# Antibody changes against a Pontibacter LuxR-family regulatory protein

Target sequence: MLKNVQLLNKQECQVIAYLADGLTHEQIGKKLEWSELTVESRLEEMMRKLNMSHSYQLISWAYLEGVLK

Starting antibody Fv, numbered sequentially along each chain: VH: EVQLVQSGAEVKKPGESLKISCKGSGYNFTSSDIGWVRQMPGKGLEWMGMIHVNDSDSRYSPSFQGQVTISADKSITTAYLQWSSLKASDTAMYYCARHTGSKSEGESAPWGQGTLVTVSS VL: DIVMTQTPLSSPVTLGQPASISCRSSQSNIYEFAYKYLSWLQQRPGQPPRLLIYKVSNRASGVPDRFSGSGAGTDFTLKISRVEAEDVGVYYCMQIREFIGTFGGGTKVEIK

Backbone model:
Amino acid sequence: MLKNVQLLNKQECQVIAYLADGLTHEQIGKKLEWSELTVESRLEEMMRKLNMSHSYQLISWAYLEGVLK
Amino acid sequence: EVQLVQSGAEVKKPGESLKISCKGSGYNFTSSDIGWVRQMPGKGLEWMGMIHVNDSDSRYSPSFQGQVTISADKSITTAYLQWSSLKASDTAMYYCARHTGSKSEGESAPWGQGTLVTVSS
Amino acid sequence: DIVMTQTPLSSPVTLGQPASISCRSSQSNIYEFAYKYLSWLQQRPGQPPRLLIYKVSNRASGVPDRFSGSGAGTDFTLKISRVEAEDVGVYYCMQIREFIGTFGGGTKVEIK
């Protein structure tokens, strides 16, 4: 079942894009001026909103929905 | 040096408003998460909530949702904890703490010295 | 709602002997990294809390190597290999999940 893209804002989509580029959570935080705690807490929220349990599911979903590329 | 310095002790009456402060120095305040913790006399620590400073995103434990407001002012590197109407049961020590989650920054996760709030008629 | 249960509530220890404090989370981790933010704090009498251990097992700056943390899943442990007089105080575990923190009830360490 396709997930609703409207559940994620621009910053959340940017986080997923950085994950797909291979950045660590700390590196993502430096890019966004976020703490690593904030990066991971927001990833947890994204996974909850999309009923997922692992960040690789976020990346796969993003390509399937056209959020990336 | 990395520090959190809190505002001084307060003596208030029930029904009064109050805003206490936590001023950070020695680190990048904007990329910080600042938490607030209550300790009632003789009791353990209670998590109240946390603000992600960069976008002013405040989150509260369920027990404190609607009871307090957590905010920050980036221009003076200060976080705040605020009540619109104090109760006698708000008498406690209040701490602020910096959270980063980063190994490179986690070693400098200071706690403030505490602000004693006394609410009595 | 996550409950963090600490045991023992009180740990009287002879100087130079080890102490061990347990913390158990009421929920298993359903996310890839949620348990990662398990910390241990020390509160000496009359002082604010201070960070001892972050991310389960990393010592904060200035924390002696007699303190160590371990654990995974729902079960976490703080160990003090040789208790010193300055170690008297109350110890708390804390977990953060989706910006929400939860403290354990605390463990009082005292010299007998």

All structures and binding outcomes here are computed predictions rather than measurements.

## Light-chain E32D + Y37R

Problem: What follows from shortening an acid and replacing tyrosine with arginine in CDR-L1?

Solution: Predicted affinity rises, and both changes are carried forward. Light-chain Asp32 preserves the hydrogen bonds to target Ser53 and Ser55. Arg37 trades tyrosine's hydrogen bonds and packing for salt bridges with target Glu40 and Glu44. Charge pairing plausibly helps, although neither change is tested alone.

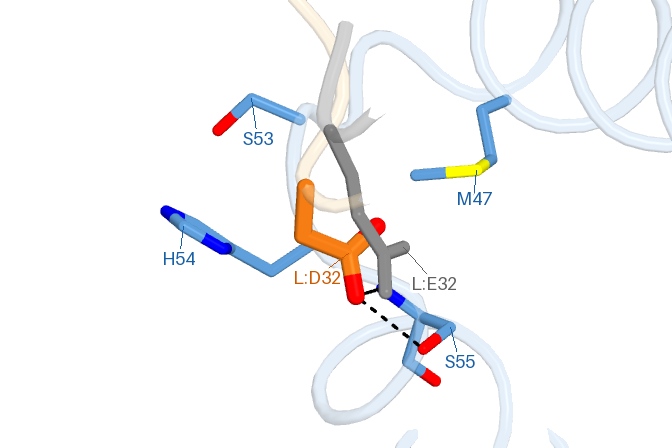
Light-chain E32D near target Ser53, His54 and Ser55, with the old side chain gray, the new one orange and target residues blue. These views use one predicted model apiece and draw its polar contacts as dashes; the text counts only contacts that most of the models share.

## Light-chain K55T + F99H

Problem: How does the design fare with threonine in CDR-L2 and histidine in CDR-L3?

Solution: The mutant is predicted to be tolerated, but is not kept. Light-chain Thr55 gives up the salt bridge to target Glu36. His99 loses packing against target Thr38 and Glu45, but hydrogen-bonds to Glu45 and still meets Ser41 and Arg42. Gains and losses may balance.

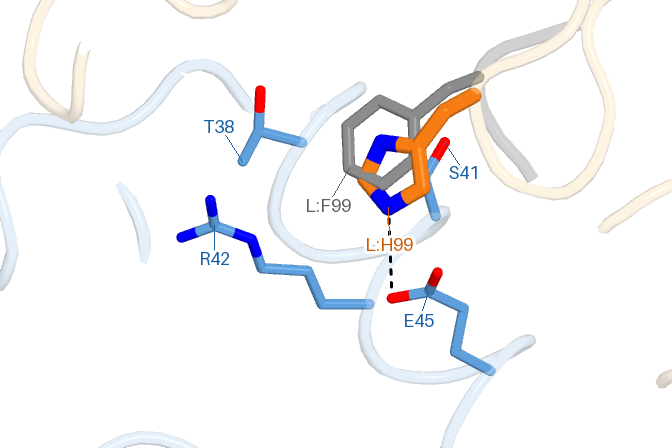
Light-chain F99H beside target Thr38, Ser41, Arg42 and Glu45.

## Light-chain I30S + F33H

Problem: What happens when two hydrophobic CDR-L1 residues become polar?

Solution: Predicted affinity holds about level, so the best design so far stands. Light-chain position 30 only grazes the target either way. His33 retains target His25 and Glu40 but loses Leu43, Glu44 and Met47. The contacts do not explain why this costs so little.

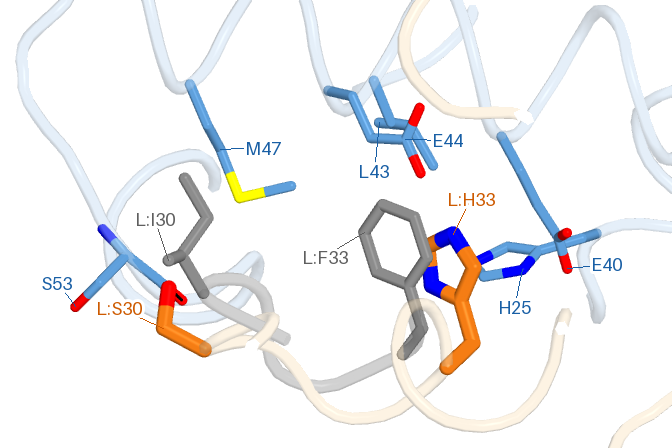
Light-chain I30S + F33H with target His25, Glu40, Leu43, Met47 and Ser53.

## Heavy-chain H52F + light-chain E98D

Problem: What do phenylalanine in CDR-H2 and a shorter acid in CDR-L3 do?

Solution: The modelled interface deteriorates, and the mutant is set aside. Heavy-chain Phe52 cannot reproduce histidine's hydrogen bond to target Thr38. Light-chain Asp98 keeps its salt bridge with target Arg48, but loses packing and sits near the like-charged Glu44. Either change could be responsible.

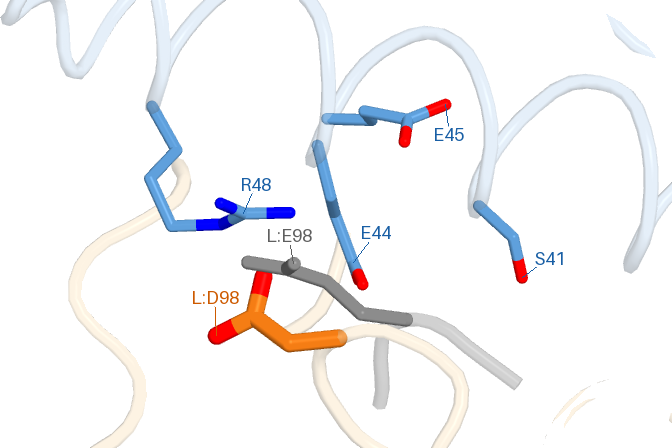
Light-chain E98D near target Glu44, Glu45 and Arg48.

## Heavy-chain H99L + light-chain R97V

Problem: How does an aliphatic residue in each CDR3 affect the prediction?

Solution: The pair is computed to be favorable and joins the best design so far. Heavy-chain Leu99 rests against target Leu37, which histidine only brushed, while light-chain position 97 stays peripheral. The hydrophobic match may outweigh the backbone hydrogen bonds lost by heavy-chain Thr100.

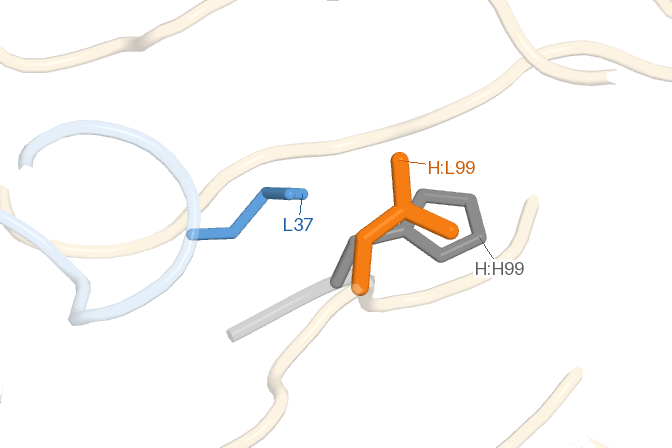
Heavy-chain H99L beside target Leu37.

## Heavy-chain S102R + light-chain A34Y

Problem: What comes of enlarging small residues in CDR-H3 and CDR-L1?

Solution: Predicted affinity falls, and neither change is kept. Heavy-chain Ser102 lay against target Glu26, and light-chain Ala34 skimmed target Glu44. Neither replacement finds a stable partner, so the added bulk appears to bring nothing in return.

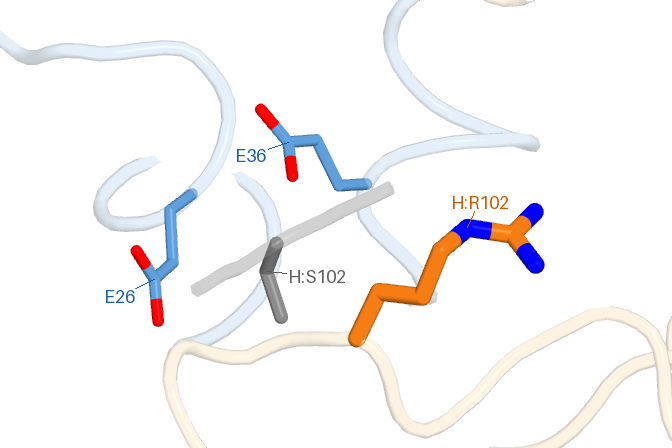
Heavy-chain S102R with target Glu26 and Glu36.

## Light-chain F33W + R37E

Problem: How does CDR-L1 respond to a larger ring and a charge reversal?

Solution: This mutant is predicted to bind worse and is dropped. Light-chain Trp33 preserves the ring's packing and adds a hydrogen bond to target Glu44. Glu37, however, forfeits two salt bridges and brings negative charge near target Glu36 and Glu40, making repulsion the likelier cause.

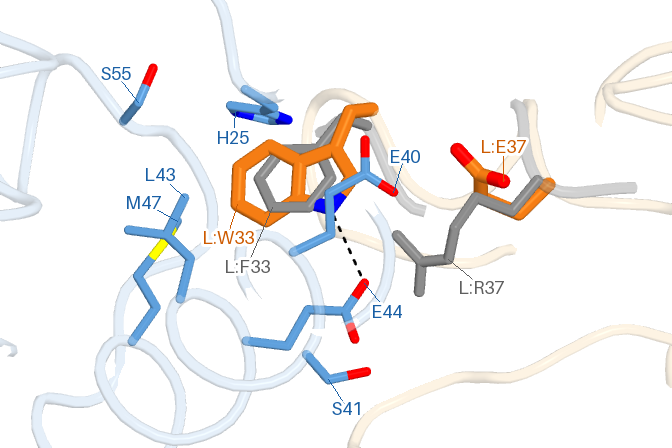
Light-chain F33W + R37E among target His25, Glu40, Leu43, Glu44 and Met47.

## Heavy-chain H52F + light-chain R37W

Problem: What is the effect of hydrophobic rings at these CDR-H2 and CDR-L1 positions?

Solution: The combination is predicted to be damaging and is not retained. Heavy-chain Phe52 again lacks the hydrogen bond to target Thr38. Light-chain Trp37 hydrogen-bonds to target Glu40 but cannot form salt bridges. Both sites may be poorly suited to these rings.

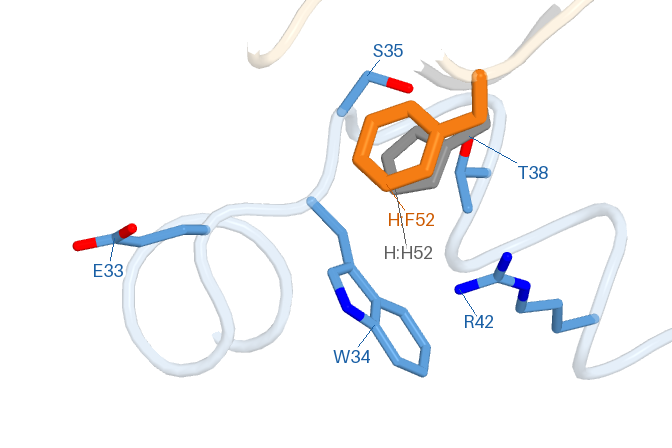
Heavy-chain H52F near target Trp34, Ser35 and Thr38.

## Heavy-chain H52V + light-chain R37N + K55R

Problem: What if valine enters CDR-H2 while CDR-L1 loses an arginine and CDR-L2 gains one?

Solution: The modelled interface improves, and all three changes go forward. Heavy-chain Val52 touches only target Thr38, but nearby heavy-chain Asp55 gains a hydrogen bond and packing with target Trp34, perhaps because valine leaves room. Light-chain Asn37 hydrogen-bonds to target Glu40, and Arg55 bridges both target Glu36 and Glu40. The credit cannot be divided.

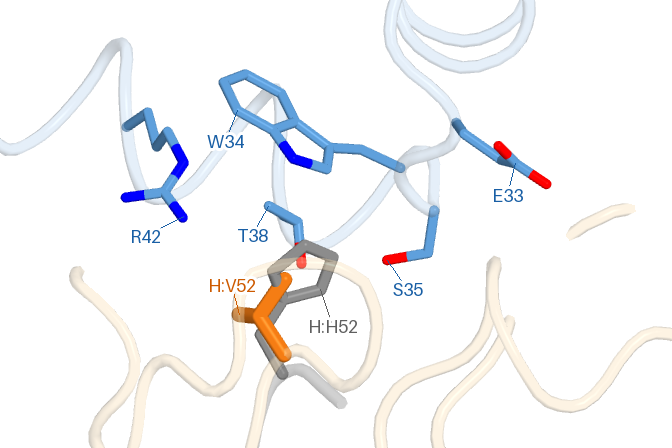
Heavy-chain H52V near target Trp34, Thr38 and Arg42.

## Heavy-chain V52Y + D55N

Problem: What results from adding a ring and removing a charge in CDR-H2?

Solution: The mutant is computed to be unfavorable and is discarded. Heavy-chain Tyr52 reaches target Glu33 and Trp34 instead of Thr38. Asn55 loses both target Trp34 and the salt bridge to Arg42, which tyrosine's new contacts apparently cannot replace.

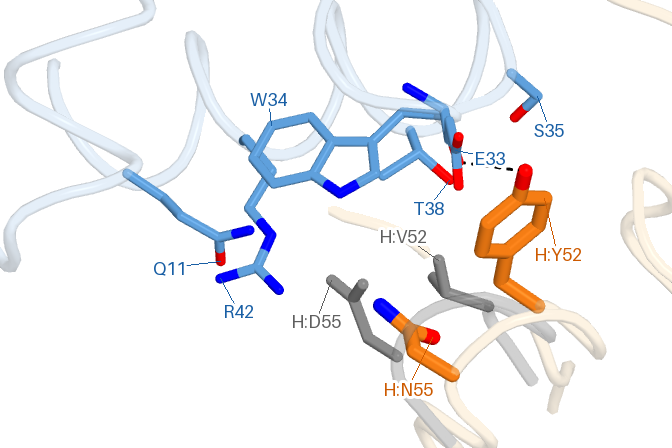
Heavy-chain V52Y + D55N with target Glu33, Trp34, Thr38 and Arg42.

## Heavy-chain D33Y + N54Y

Problem: How do tyrosines fare in place of short polar residues in CDR-H1 and CDR-H2?

Solution: Predicted affinity falls sharply, leaving the best design so far in place. Heavy-chain Tyr33 exchanges hydrogen bonds to target Ser35 and Thr38 for packing, and Tyr54 loses the bond to the target's Leu32 backbone. This patch seems to need precisely placed polar groups.

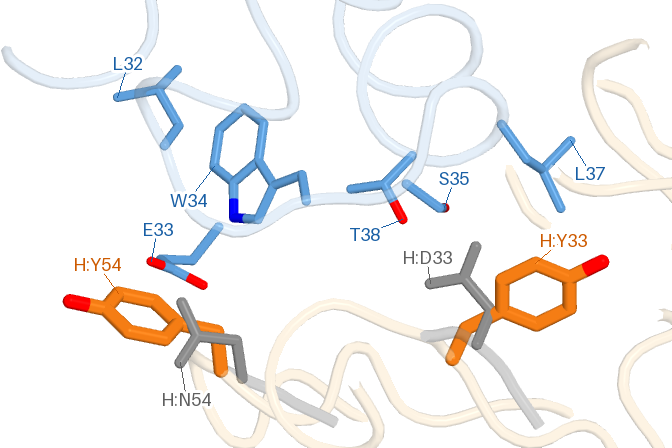
Heavy-chain D33Y + N54Y beside target Leu32, Glu33, Ser35 and Thr38.

## Heavy-chain L99I + light-chain Y31I + R55Y

Problem: What do isoleucines in CDR-H3 and CDR-L1 do alongside tyrosine in CDR-L2?

Solution: The mutant is predicted to bind worse and goes no further. Heavy-chain Ile99 still meets target Leu37. Light-chain Ile31 no longer reaches target Arg48, and Tyr55 loses the salt bridges to target Glu36 and Glu40, so suspicion falls on the light chain.

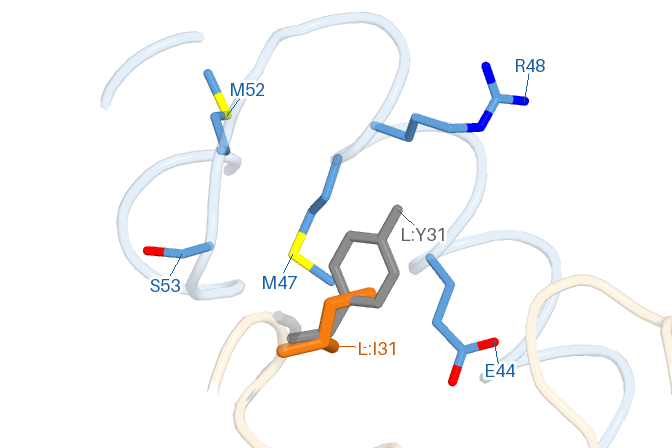
Light-chain Y31I near target Glu44, Met47 and Arg48.

## Light-chain Y31I + F99P

Problem: What if that CDR-L1 isoleucine is paired with proline in CDR-L3?

Solution: The modelled interface deteriorates greatly, and both changes are dropped. Light-chain Ile31 again misses target Arg48. Pro99 loses all packing along target Thr38, Ser41, Arg42 and Glu45, plus the backbone hydrogen bond to Ser41. Proline's rigidity and missing amide hydrogen could explain this.

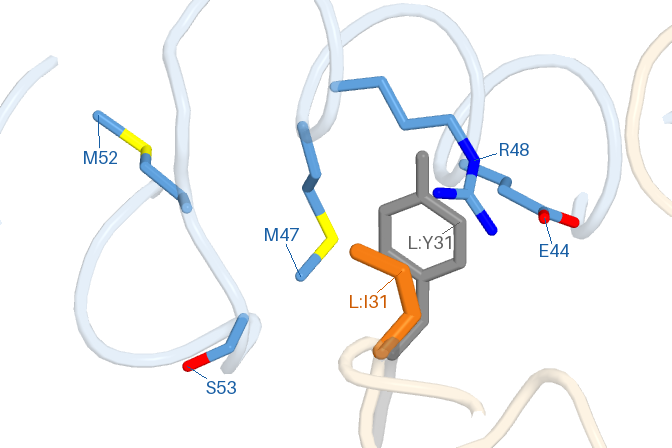
Light-chain Y31I with target Glu44, Met47, Arg48 and Met52.

## Heavy-chain D55N + light-chain I96W

Problem: How does an amide in CDR-H2 combine with tryptophan in CDR-L3?

Solution: The pair is predicted to be severely damaging and is not kept. Heavy-chain Asn55 trades target Trp34 and Arg42 for a hydrogen bond to Gln11. Light-chain Trp96 keeps target Leu37 and bonds to Ser41, but heavy-chain Leu99 loses its Leu37 contact, possibly through crowding.

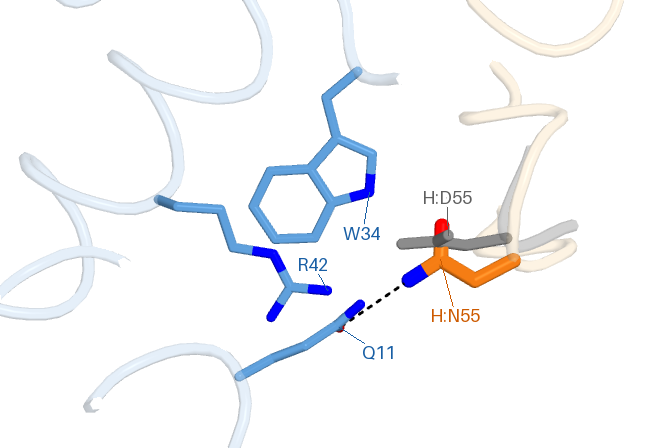
Heavy-chain D55N with target Gln11, Trp34 and Arg42.

## Heavy-chain S31V + light-chain E98L

Problem: What happens when polar residues in CDR-H1 and CDR-L3 turn aliphatic?

Solution: The mutant is computed to be roughly neutral and is not adopted. Heavy-chain Val31 loses a backbone hydrogen bond to target Ser35. Light-chain Leu98 preserves glutamate's packing, shedding both the attraction to target Arg48 and the repulsion from Glu45, which may cancel.

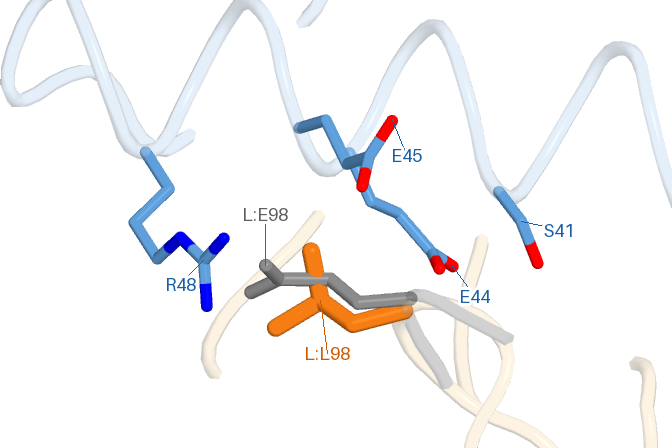
Light-chain E98L beside target Glu44, Glu45 and Arg48.

## Light-chain R55K + V97L

Problem: What do conservative swaps in CDR-L2 and CDR-L3 produce?

Solution: Predicted affinity is essentially unchanged, and the best design so far remains. Light-chain Lys55 pairs with target Glu40 but not Glu36, while Leu97 gains packing against target Glu44. One salt bridge seems sufficient in this setting.

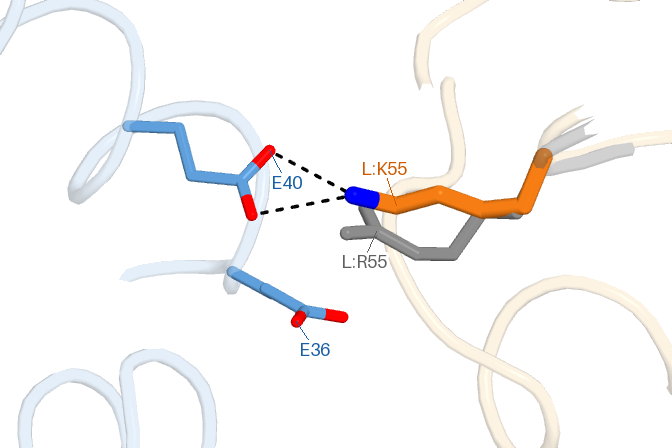
Light-chain R55K near target Glu36 and Glu40.

## Heavy-chain D55Y + light-chain E98R + F99H

Problem: What follows when CDR-H2 and CDR-L3 each lose an acid and CDR-L3 gains histidine?

Solution: The mutant is predicted to bind far worse and is set aside. Heavy-chain Tyr55 loses the salt bridge to target Arg42, and light-chain Arg98 faces the like-charged target Arg48. Light-chain His99 repeats the contacts it made in a tolerated mutant, which points toward the two charge changes.

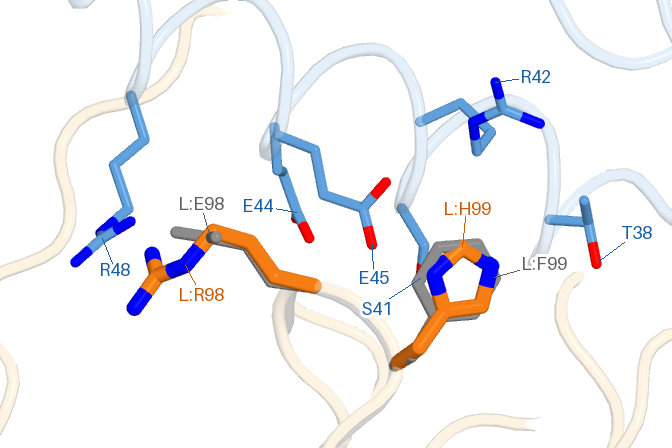
Light-chain E98R + F99H along target Ser41, Arg42, Glu45 and Arg48.

## Heavy-chain D33Q + light-chain R55Y

Problem: How do uncharged replacements fare in CDR-H1 and CDR-L2?

Solution: They are computed to be strongly unfavorable together and are not kept. Heavy-chain Gln33 still hydrogen-bonds to target Ser35 and Thr38. Light-chain Tyr55 loses both salt bridges, and light-chain Asn37 releases target Glu40. Those losses probably matter, though glutamine's length and neutrality may too.

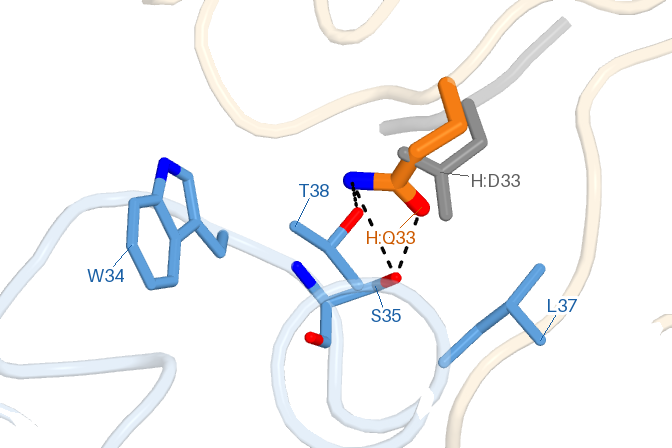
Heavy-chain D33Q beside target Ser35, Leu37 and Thr38.

## What this target wants from a binder

The best design overall carries heavy-chain H52V + H99L and light-chain E32D + Y37N + K55R + R97V, and is predicted to bind far better than the start.

Final sequence: VH: EVQLVQSGAEVKKPGESLKISCKGSGYNFTSSDIGWVRQMPGKGLEWMGMIVVNDSDSRYSPSFQGQVTISADKSITTAYLQWSSLKASDTAMYYCARLTGSKSEGESAPWGQGTLVTVSS VL: DIVMTQTPLSSPVTLGQPASISCRSSQSNIYDFAYKNLSWLQQRPGQPPRLLIYRVSNRASGVPDRFSGSGAGTDFTLKISRVEAEDVGVYYCMQIVEFIGTFGGGTKVEIK

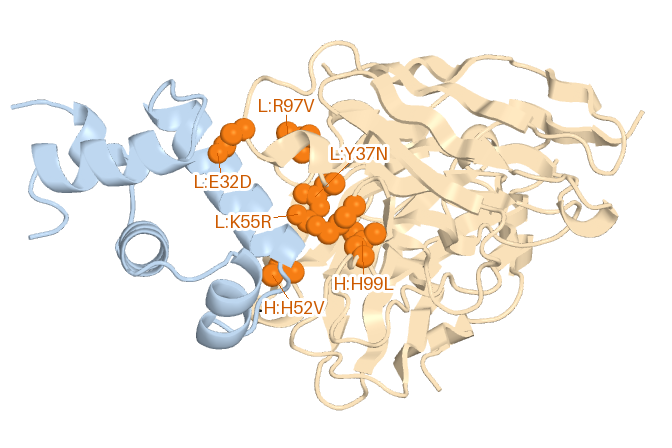
The final complex, with the target pale blue, the binder pale orange and side chains that differ from the start as orange spheres.

Because changes come in groups, preferences at single positions are inferences. On the heavy chain, the predictions favor short polar residues: Asp33 for target Ser35 and Thr38, Asn54 for the target's Leu32 backbone, and Asp55 for target Trp34 and Arg42. They also favor compact Val52 against target Thr38 and hydrophobic Leu99 against target Leu37.

On the light chain, they favor positive charge facing the target's acidic Glu36 and Glu40, supplied by arginine or lysine at 55, with Asn37 adding a hydrogen bond. Tyr31, Phe33, Ile96, Glu98 and Phe99 line the target helix from Leu37 to Arg48, while Asp32 bonds to target Ser53, His54 and Ser55. Histidine at light-chain 33 or 99 and leucine at 98 can be tolerated.

The predictions disfavor mutants that replace heavy-chain Asp33 or Asp55, or put large side chains at heavy-chain 52, 54 or 102. On the light chain, they argue against isoleucine at 31, glutamate or tryptophan at 37, tyrosine at 55, tryptophan at 96, aspartate or arginine at 98, and proline at 99.